The binding site on this carbon storage regulator, from Alphaproteobacteria, poses a problem of mixed chemistry. Its strands and loops present greasy side chains, charged groups and glycines whose backbone lies open. A binder has to cover the nonpolar patches without leaving the polar groups short of partners.

Target sequence: MALILGVKIGDVVDVAERWVAVLSIDTRESATLIGSGGQKITVSSDQMTQVAPDVWIGLGPDAATSRLRLVFDAPRHIPITRRHD

Starting binder, a 93-residue minibinder: NNNSAAKSKAQAELEKRIPKAAGFFRRIAKKYPKEAKKIKKAAQIFADIADALSKGKKPRLSKKDRKEFVSILRELGKDEPDVVDMMIDMMNQ

A model of the two together, with the target as the first chain:
């Protein structure tokens, strides 16, 4: 199942009991995130990256200086939500 | 078990500090839209710092990257000295 979330630099997305924080949009096709364990996660438009068991993340089209879309591929039972400011 | 407890403390501290740093980058990106390149560079350096700490290692930055990180944080973070100091402390661990 694919879920698309719009995020800005500095946003945190909760993935079940873990999370990813959005740090930078590096190119039109890549962005840098940090996972809840502190690990650096590079997301890209041309491949998916695993961020949790059964949860994969990619970069959607039209990444801009401060705006991007994250594509999550995950089972329906795993909650994925963007945190409030 | 001291090693296990020390790792839990370090990991818990990292989990608290990363969202504070992310919020800082969000705020300065909004406040200084013309400084996007500097903000991106500092955020990339911070990601490398956090990644090293997550592996129990000391951050290894070139002298250039270290100087650039501190310079950008102090320039754009004048209103948030506590968060800037936190991030510099993380760099120096």
């Amino acid at each position: 199942m694919a879920l698309i979330l719009g995020v800005k630099i500095g946003d945190v997305v909760d993935v079940a009991e873990r999370w990813v924080a959005v740090l930078s949009i590096d190119t039109r096709e890549s962005a840098t995130l940090i996972g809840s364990g502190g690990q650096k996660i590079t997301v890209s438009s041309d491949q998916m990256t695993q961020v949790a068991p059964d949860v994969w993340i990619g970069l959607g089209p039209d990444a801009a200086t401060s705006r991007l879309r994250l594509v999550f591929d995950a089972p329906r039972h795993i909650p994925i939500t963007r945190r409030h400011d | 078990n001291n090693n296990s407890a020390a790792k839990s403390k370090a990991q818990a501290e990292l989990e608290k500090r990363i969202p504070k740093a992310a919020g800082f980058f969000r705020r300065i990106a909004k406040k200084y839209p013309k400084e996007a390149k500097k903000i991106k560079k500092a955020a990339q350096i911070f990601a490398d710092i956090a990644d090293a700490l997550s592996k129990g290692k000391k951050p290894r930055l070139s002298k250039k990257d270290r100087k650039e990180f501190v310079s950008i944080l102090r320039e754009l973070g004048k209103d948030e000295p506590d968060v800037v100091d936190m991030m510099i402390d993380m760099m120096n661990q």

Every structure and binding outcome described here is a computational prediction, not a measurement. The binder meets the target with helices 1 and 2. Each trial makes one substitution in the template, the best design so far, and is compared with it.

## Trial 1: position 54

What does S54→Q do in binder helix 2?

Prediction: The variant ranks lower. Serine rests against target G38, and glutamine keeps that contact while reaching Q39. The added reach brings no benefit, perhaps because a long side chain fits poorly so near the target's backbone.

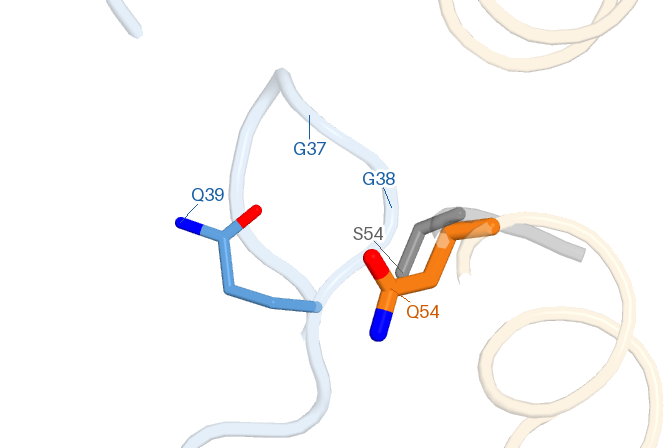
S54→Q beside target G37, G38 and Q39, with the old side chain gray, the new one orange and target residues blue. Each close-up shows one of several predicted models, with close polar atoms joined by dashes; the text goes by what most predictions agree on, which may be fewer bonds.

## Trial 2: position 15

How does E15→L fare in helix 1?

Prediction: It is predicted to diminish binding sharply. Glutamate lies against target W19. Leucine does too and adds S36, but binder R26 loses its hydrogen bond to the backbone of target G10. This spot may favor a polar residue despite the neighboring aromatic ring.

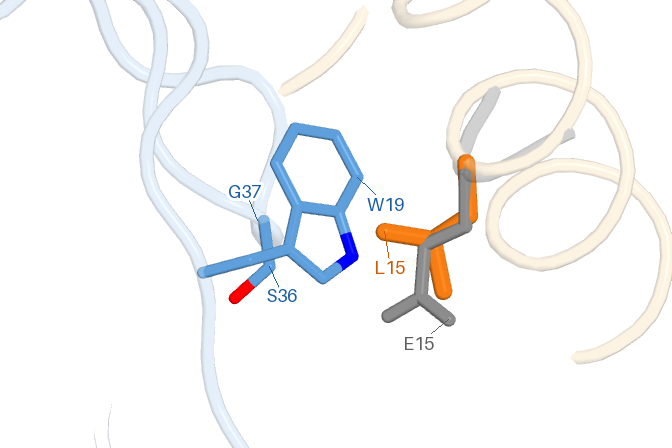
E15→L with target W19, S36 and G37.

## Trial 3: position 15

What about the unbranched side chain of E15→M?

Prediction: This variant comes out behind in the prediction. Methionine touches target S36 and gives up W19. Since leucine keeps W19 and fares worse still, the likelier shared cause is the loss of glutamate's charge or polarity.

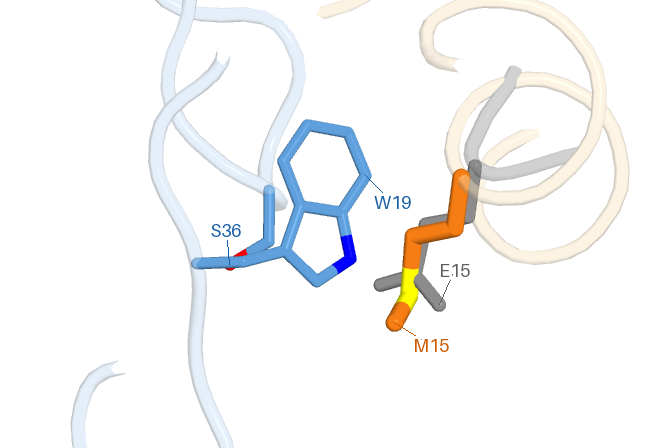
E15→M with target W19 and S36.

## Trial 4: position 54

Does removing a hydroxyl with S54→A matter?

Prediction: The variant is predicted to bind more weakly. Alanine still meets target G38, but binder A47 loses touch with target K40. Small size alone seems insufficient, and serine's hydroxyl may help seat the helix.

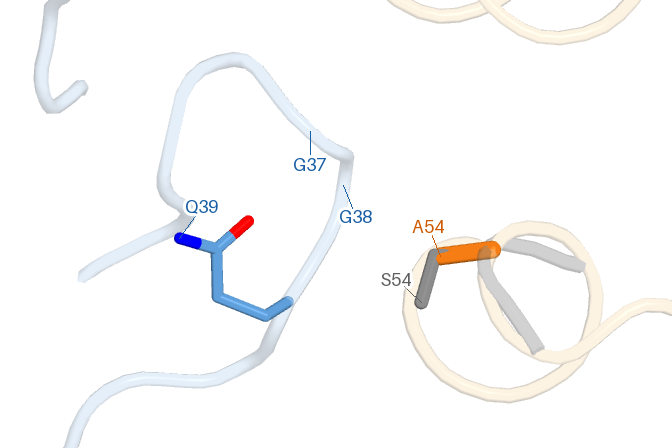
S54→A with target G37, G38 and Q39.

## Trial 5: position 54

How does S54→V compare with the template?

Prediction: It ranks far lower. Serine sits against target G38, whereas the valine variant cannot be placed reliably on the target. Valine branches close to its backbone and may crowd this spot. The results at 54 suggest a need for something both small and polar.

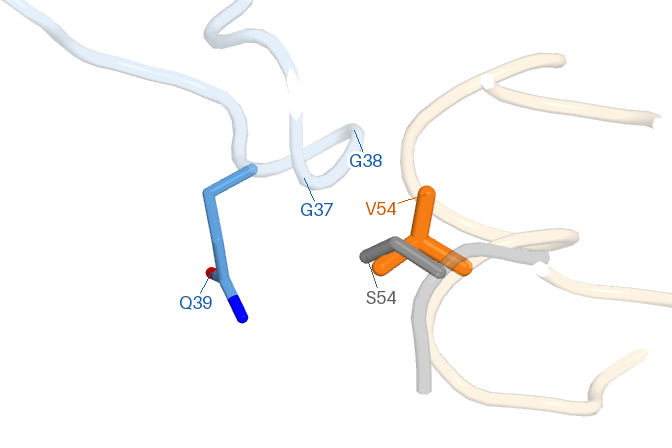
S54→V with target G37, G38 and Q39.

## Trial 6: position 44

What follows from Q44→L in helix 2?

Prediction: The ranking is essentially unchanged. Glutamine's hydrogen bond to target D26 gives way to leucine's contacts with S24 and T32. Packing apparently makes up for the lost bond, and the template keeps Q44.

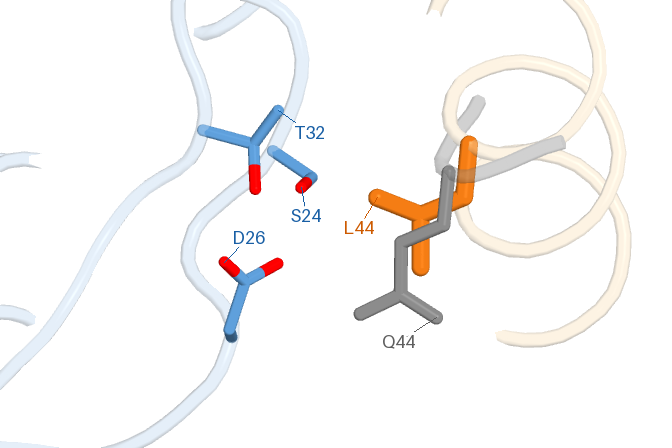
Q44→L with target S24, D26 and T32.

## Trial 7: position 19

What is the effect of P19→Q in helix 1?

Prediction: The two designs come out about level. Glutamine preserves proline's contact with target W19 and adds a hydrogen bond to R83, while binder F46 parts from target I34. Gain and loss may cancel, and P19 stays.

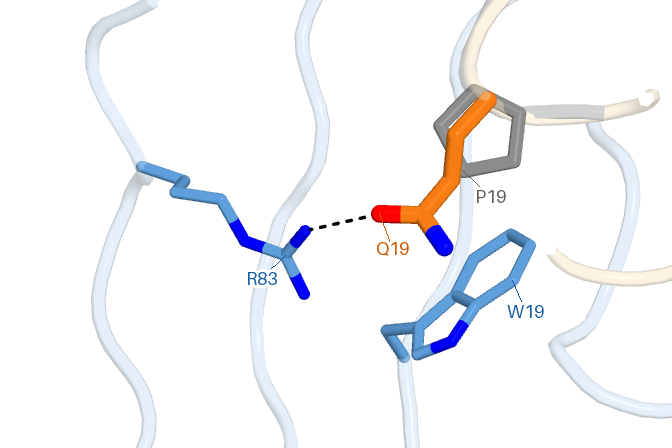
P19→Q with target W19 and R83.

## Trial 8: position 18

How does I18→Q play out in helix 1?

Prediction: It is predicted to diminish binding greatly. Isoleucine nestles against target W19 and I34, and with glutamine no dependable bound arrangement emerges. An amide is probably costly to bury between these nonpolar side chains.

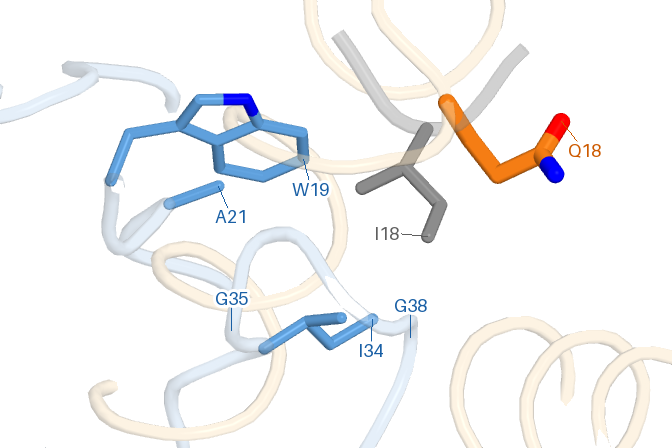
I18→Q, with the variant laid onto the template's pose, near target W19, A21, I34, G35 and G38.

## Trial 9: position 51

What happens with D51→T in helix 2?

Prediction: The variant ranks lower. Threonine retains aspartate's hydrogen bonds to the backbone of target G38 and K40, but no longer packs against that lysine. Binder Q44 gains a bond to target T32, while R26 loses its bond to target G10 and F46 leaves target I34. Aspartate's negative charge plausibly suits the lysine better.

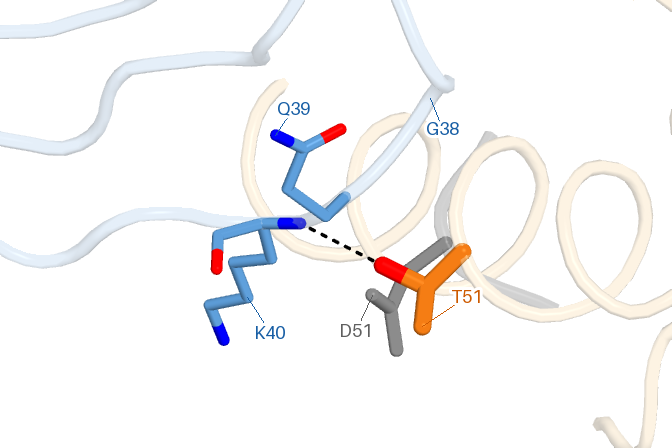
D51→T with target G38, Q39 and K40.

## Trial 10: position 40

What does K40→T do in the binder's helix 2?

Prediction: It makes no appreciable difference. Lysine lies along target D26 and hydrogen-bonds to its backbone, whereas threonine only grazes S24, I25 and D26. Binder R26 also loses its bond to target G10. The contacts do not explain why these losses are tolerated, and lysine is retained.

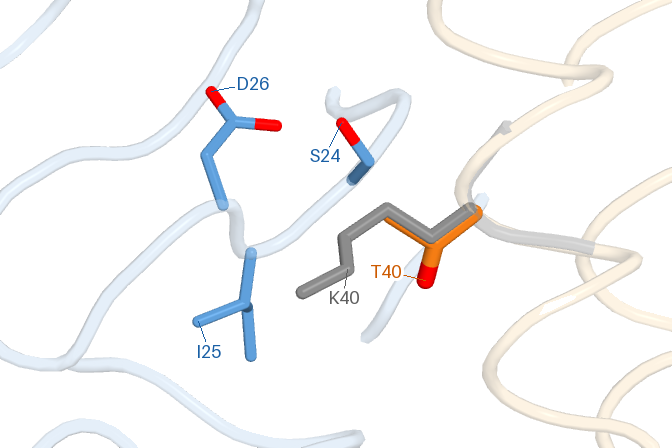
Binder K40→T with target S24, I25 and D26.

## Trial 11: position 18

How does swapping isomers with I18→L turn out?

Prediction: It is predicted to boost binding. Leucine keeps target W19 but lets go of I34, as does binder F46. Meanwhile, binder E15 settles against the target loop at S36 and G37. Moving the branch away from the backbone may let helix 1 sit more comfortably while the position stays nonpolar. L18 enters the template.

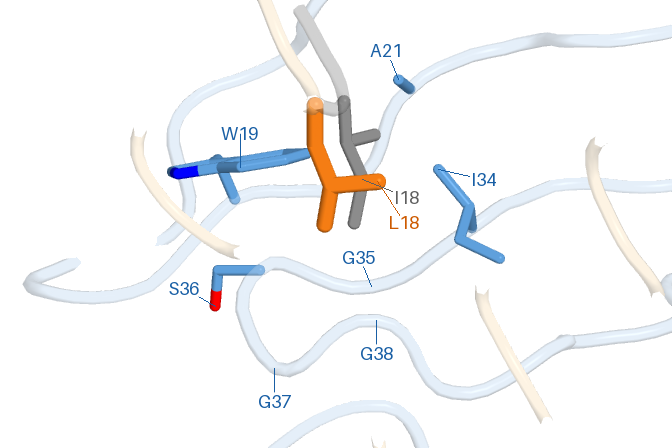
I18→L with target W19, A21 and I34 through G38.

## Trial 12: position 26

What changes with R26→K in helix 1?

Prediction: The variant comes out ahead in the prediction. Arginine touches target I9 and G10 and hydrogen-bonds to the G10 backbone. Lysine stays against G10 and forms a salt bridge with D11. Binder A29 takes up contact with target I9, while A22 loosens from G10. The new charge pair is a likely source of the gain, and K26 is carried forward.

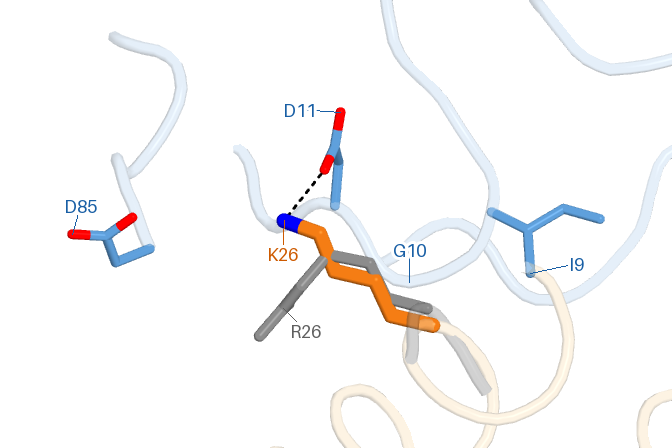
R26→K with target I9, G10, D11 and D85.

## Trial 13: position 40

Where does binder K40→N stand against the updated template?

Prediction: It ranks lower. Asparagine trades lysine's hold on target D26 for contact with S24 and a hydrogen bond to the I25 backbone. Losing D26 cannot be the whole explanation, since threonine largely gives it up without penalty, though in an earlier template.

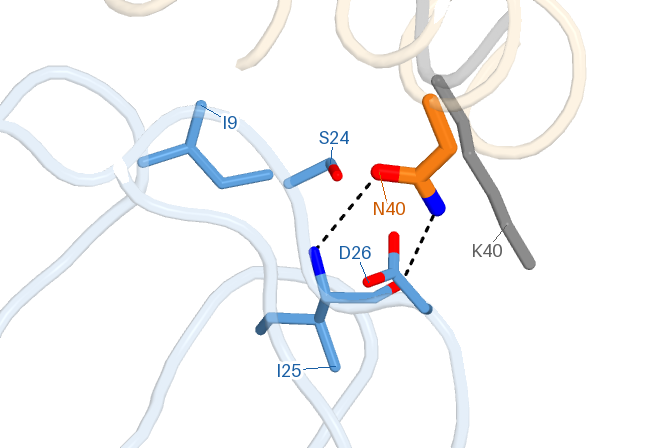
Binder K40→N with target I9, S24, I25 and D26.

## Trial 14: position 22

What comes of A22→T in helix 1?

Prediction: The variant is predicted to bind more tightly. Alanine only brushes target G10 and A21, while threonine makes firm contact with A21. The larger side chain probably fills a small gap. T22 joins L18 and K26 in the template.

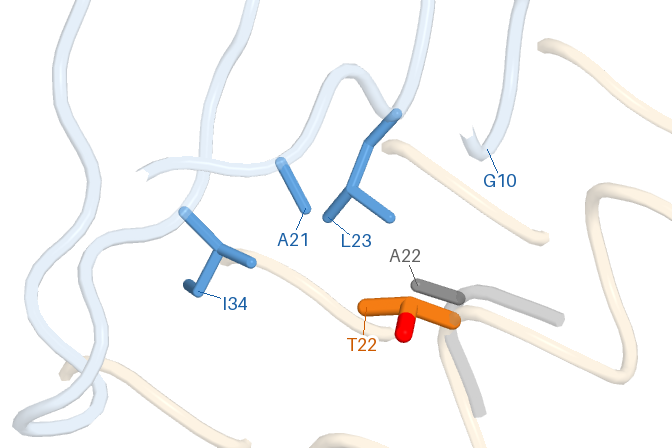
A22→T with target G10, A21, L23 and I34.

## Trial 15: position 18

What does L18→I do now that positions 22 and 26 have changed?

Prediction: The reversion falls far behind in the prediction. Isoleucine keeps leucine's contacts with target W19 and G38 and regains I34, as does binder F46. However, binder A29 separates from target I9, and A50 from I34. As in trial 11, leucine's shape seems to seat the whole binder better, even though isoleucine touches more of the target.

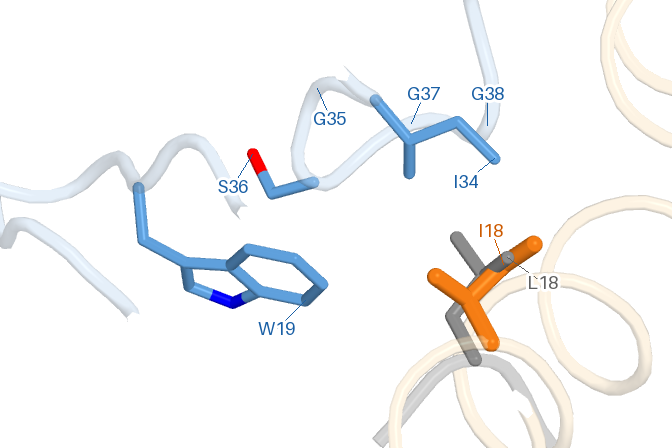
L18→I with target W19 and I34 through G38.

## Trial 16: position 22

How does the greasier side chain of T22→I perform?

Prediction: It ranks about the same. Isoleucine spreads beyond target A21 to G10, W19 and I34, but binder P19 loses target W19 and A50 loses I34. The extra bulk seems to displace neighboring contacts, and threonine's hydroxyl appears dispensable. The template keeps T22.

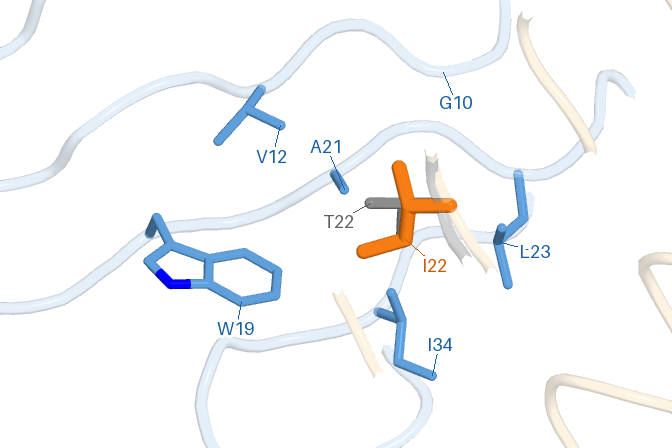
T22→I with target G10, V12, W19, A21, L23 and I34.

## Trial 17: position 40

What is the result of binder K40→M?

Prediction: Binding is predicted to weaken. Methionine lies against target S24 and I25, without lysine's backbone hydrogen bond or contact at D26. Like asparagine, it settles toward S24, which may be less favorable than either reaching D26 or, like threonine, staying mostly clear.

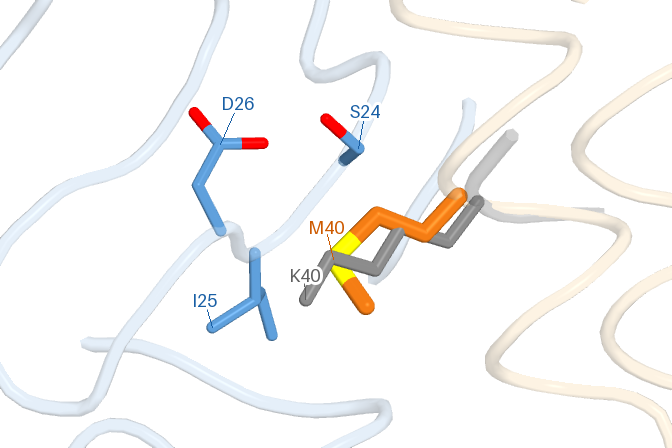
Binder K40→M with target S24, I25 and D26.

## Trial 18: position 25

Does F25→L in helix 1 make a difference?

Prediction: The variant ranks lower. Phenylalanine only skims target I9 and L23, and leucine skims just L23. Binder A29 also loses its contact with target I9. The ring may matter indirectly, by supporting this end of the helix.

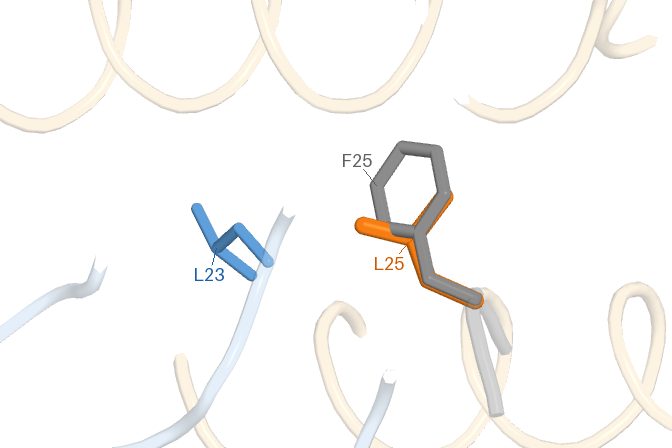
F25→L with target L23.

## Trial 19: position 44

How does shortening a polar side chain with Q44→S fare?

Prediction: It is predicted to diminish binding. Glutamine hydrogen-bonds to target D26, while serine makes no lasting contact with the target. Given leucine's even result in trial 6, reach seems more important here than polarity.

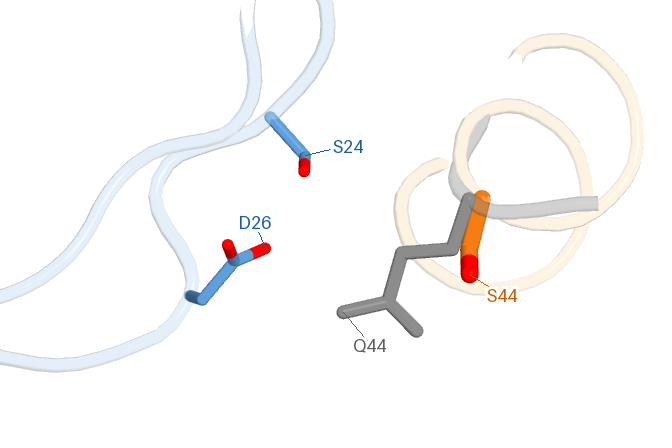
Q44→S with target S24 and D26.

## What the target wants

The best design carries I18→L/A22→T/R26→K. It ranks far higher than the starting binder, and its interface is predicted with confidence.

Final sequence: NNNSAAKSKAQAELEKRLPKATGFFKRIAKKYPKEAKKIKKAAQIFADIADALSKGKKPRLSKKDRKEFVSILRELGKDEPDVVDMMIDMMNQ

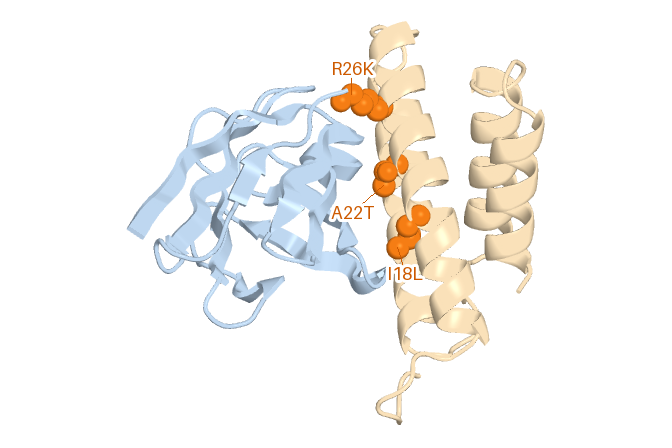
The final complex, with the target pale blue, the binder pale orange and side chains that differ from the start as orange spheres.

On helix 1, the predictions favor leucine at 18 against target W19 and G38, threonine or isoleucine at 22 against A21, and lysine at 26 paired with D11. They also favor keeping glutamate at 15, beside target G37, and phenylalanine at 25. Position 19 accepts proline or glutamine against target W19.

On helix 2, they favor serine at 54 against target G38, aspartate at 51 beside target K40, and a side chain at 44 long enough to reach the strand. Binder position 40 does well with lysine, and threonine matches it in the starting design. Among untested positions, binder D48 forms a salt bridge with target K40, and Q11 hydrogen-bonds to the backbone of target G37. The binder's alanines at 29, 43, 47 and 50 lie against target I9, L23, K40 and I34, respectively.

The predictions disfavor glutamine or isoleucine at 18, nonpolar replacements at 15, leucine at 25, asparagine or methionine at 40, serine at 44, threonine at 51, and every replacement tried at 54, especially valine. Overall, they favor side chains that fit closely without dislodging their neighbors over those that simply touch more of the target.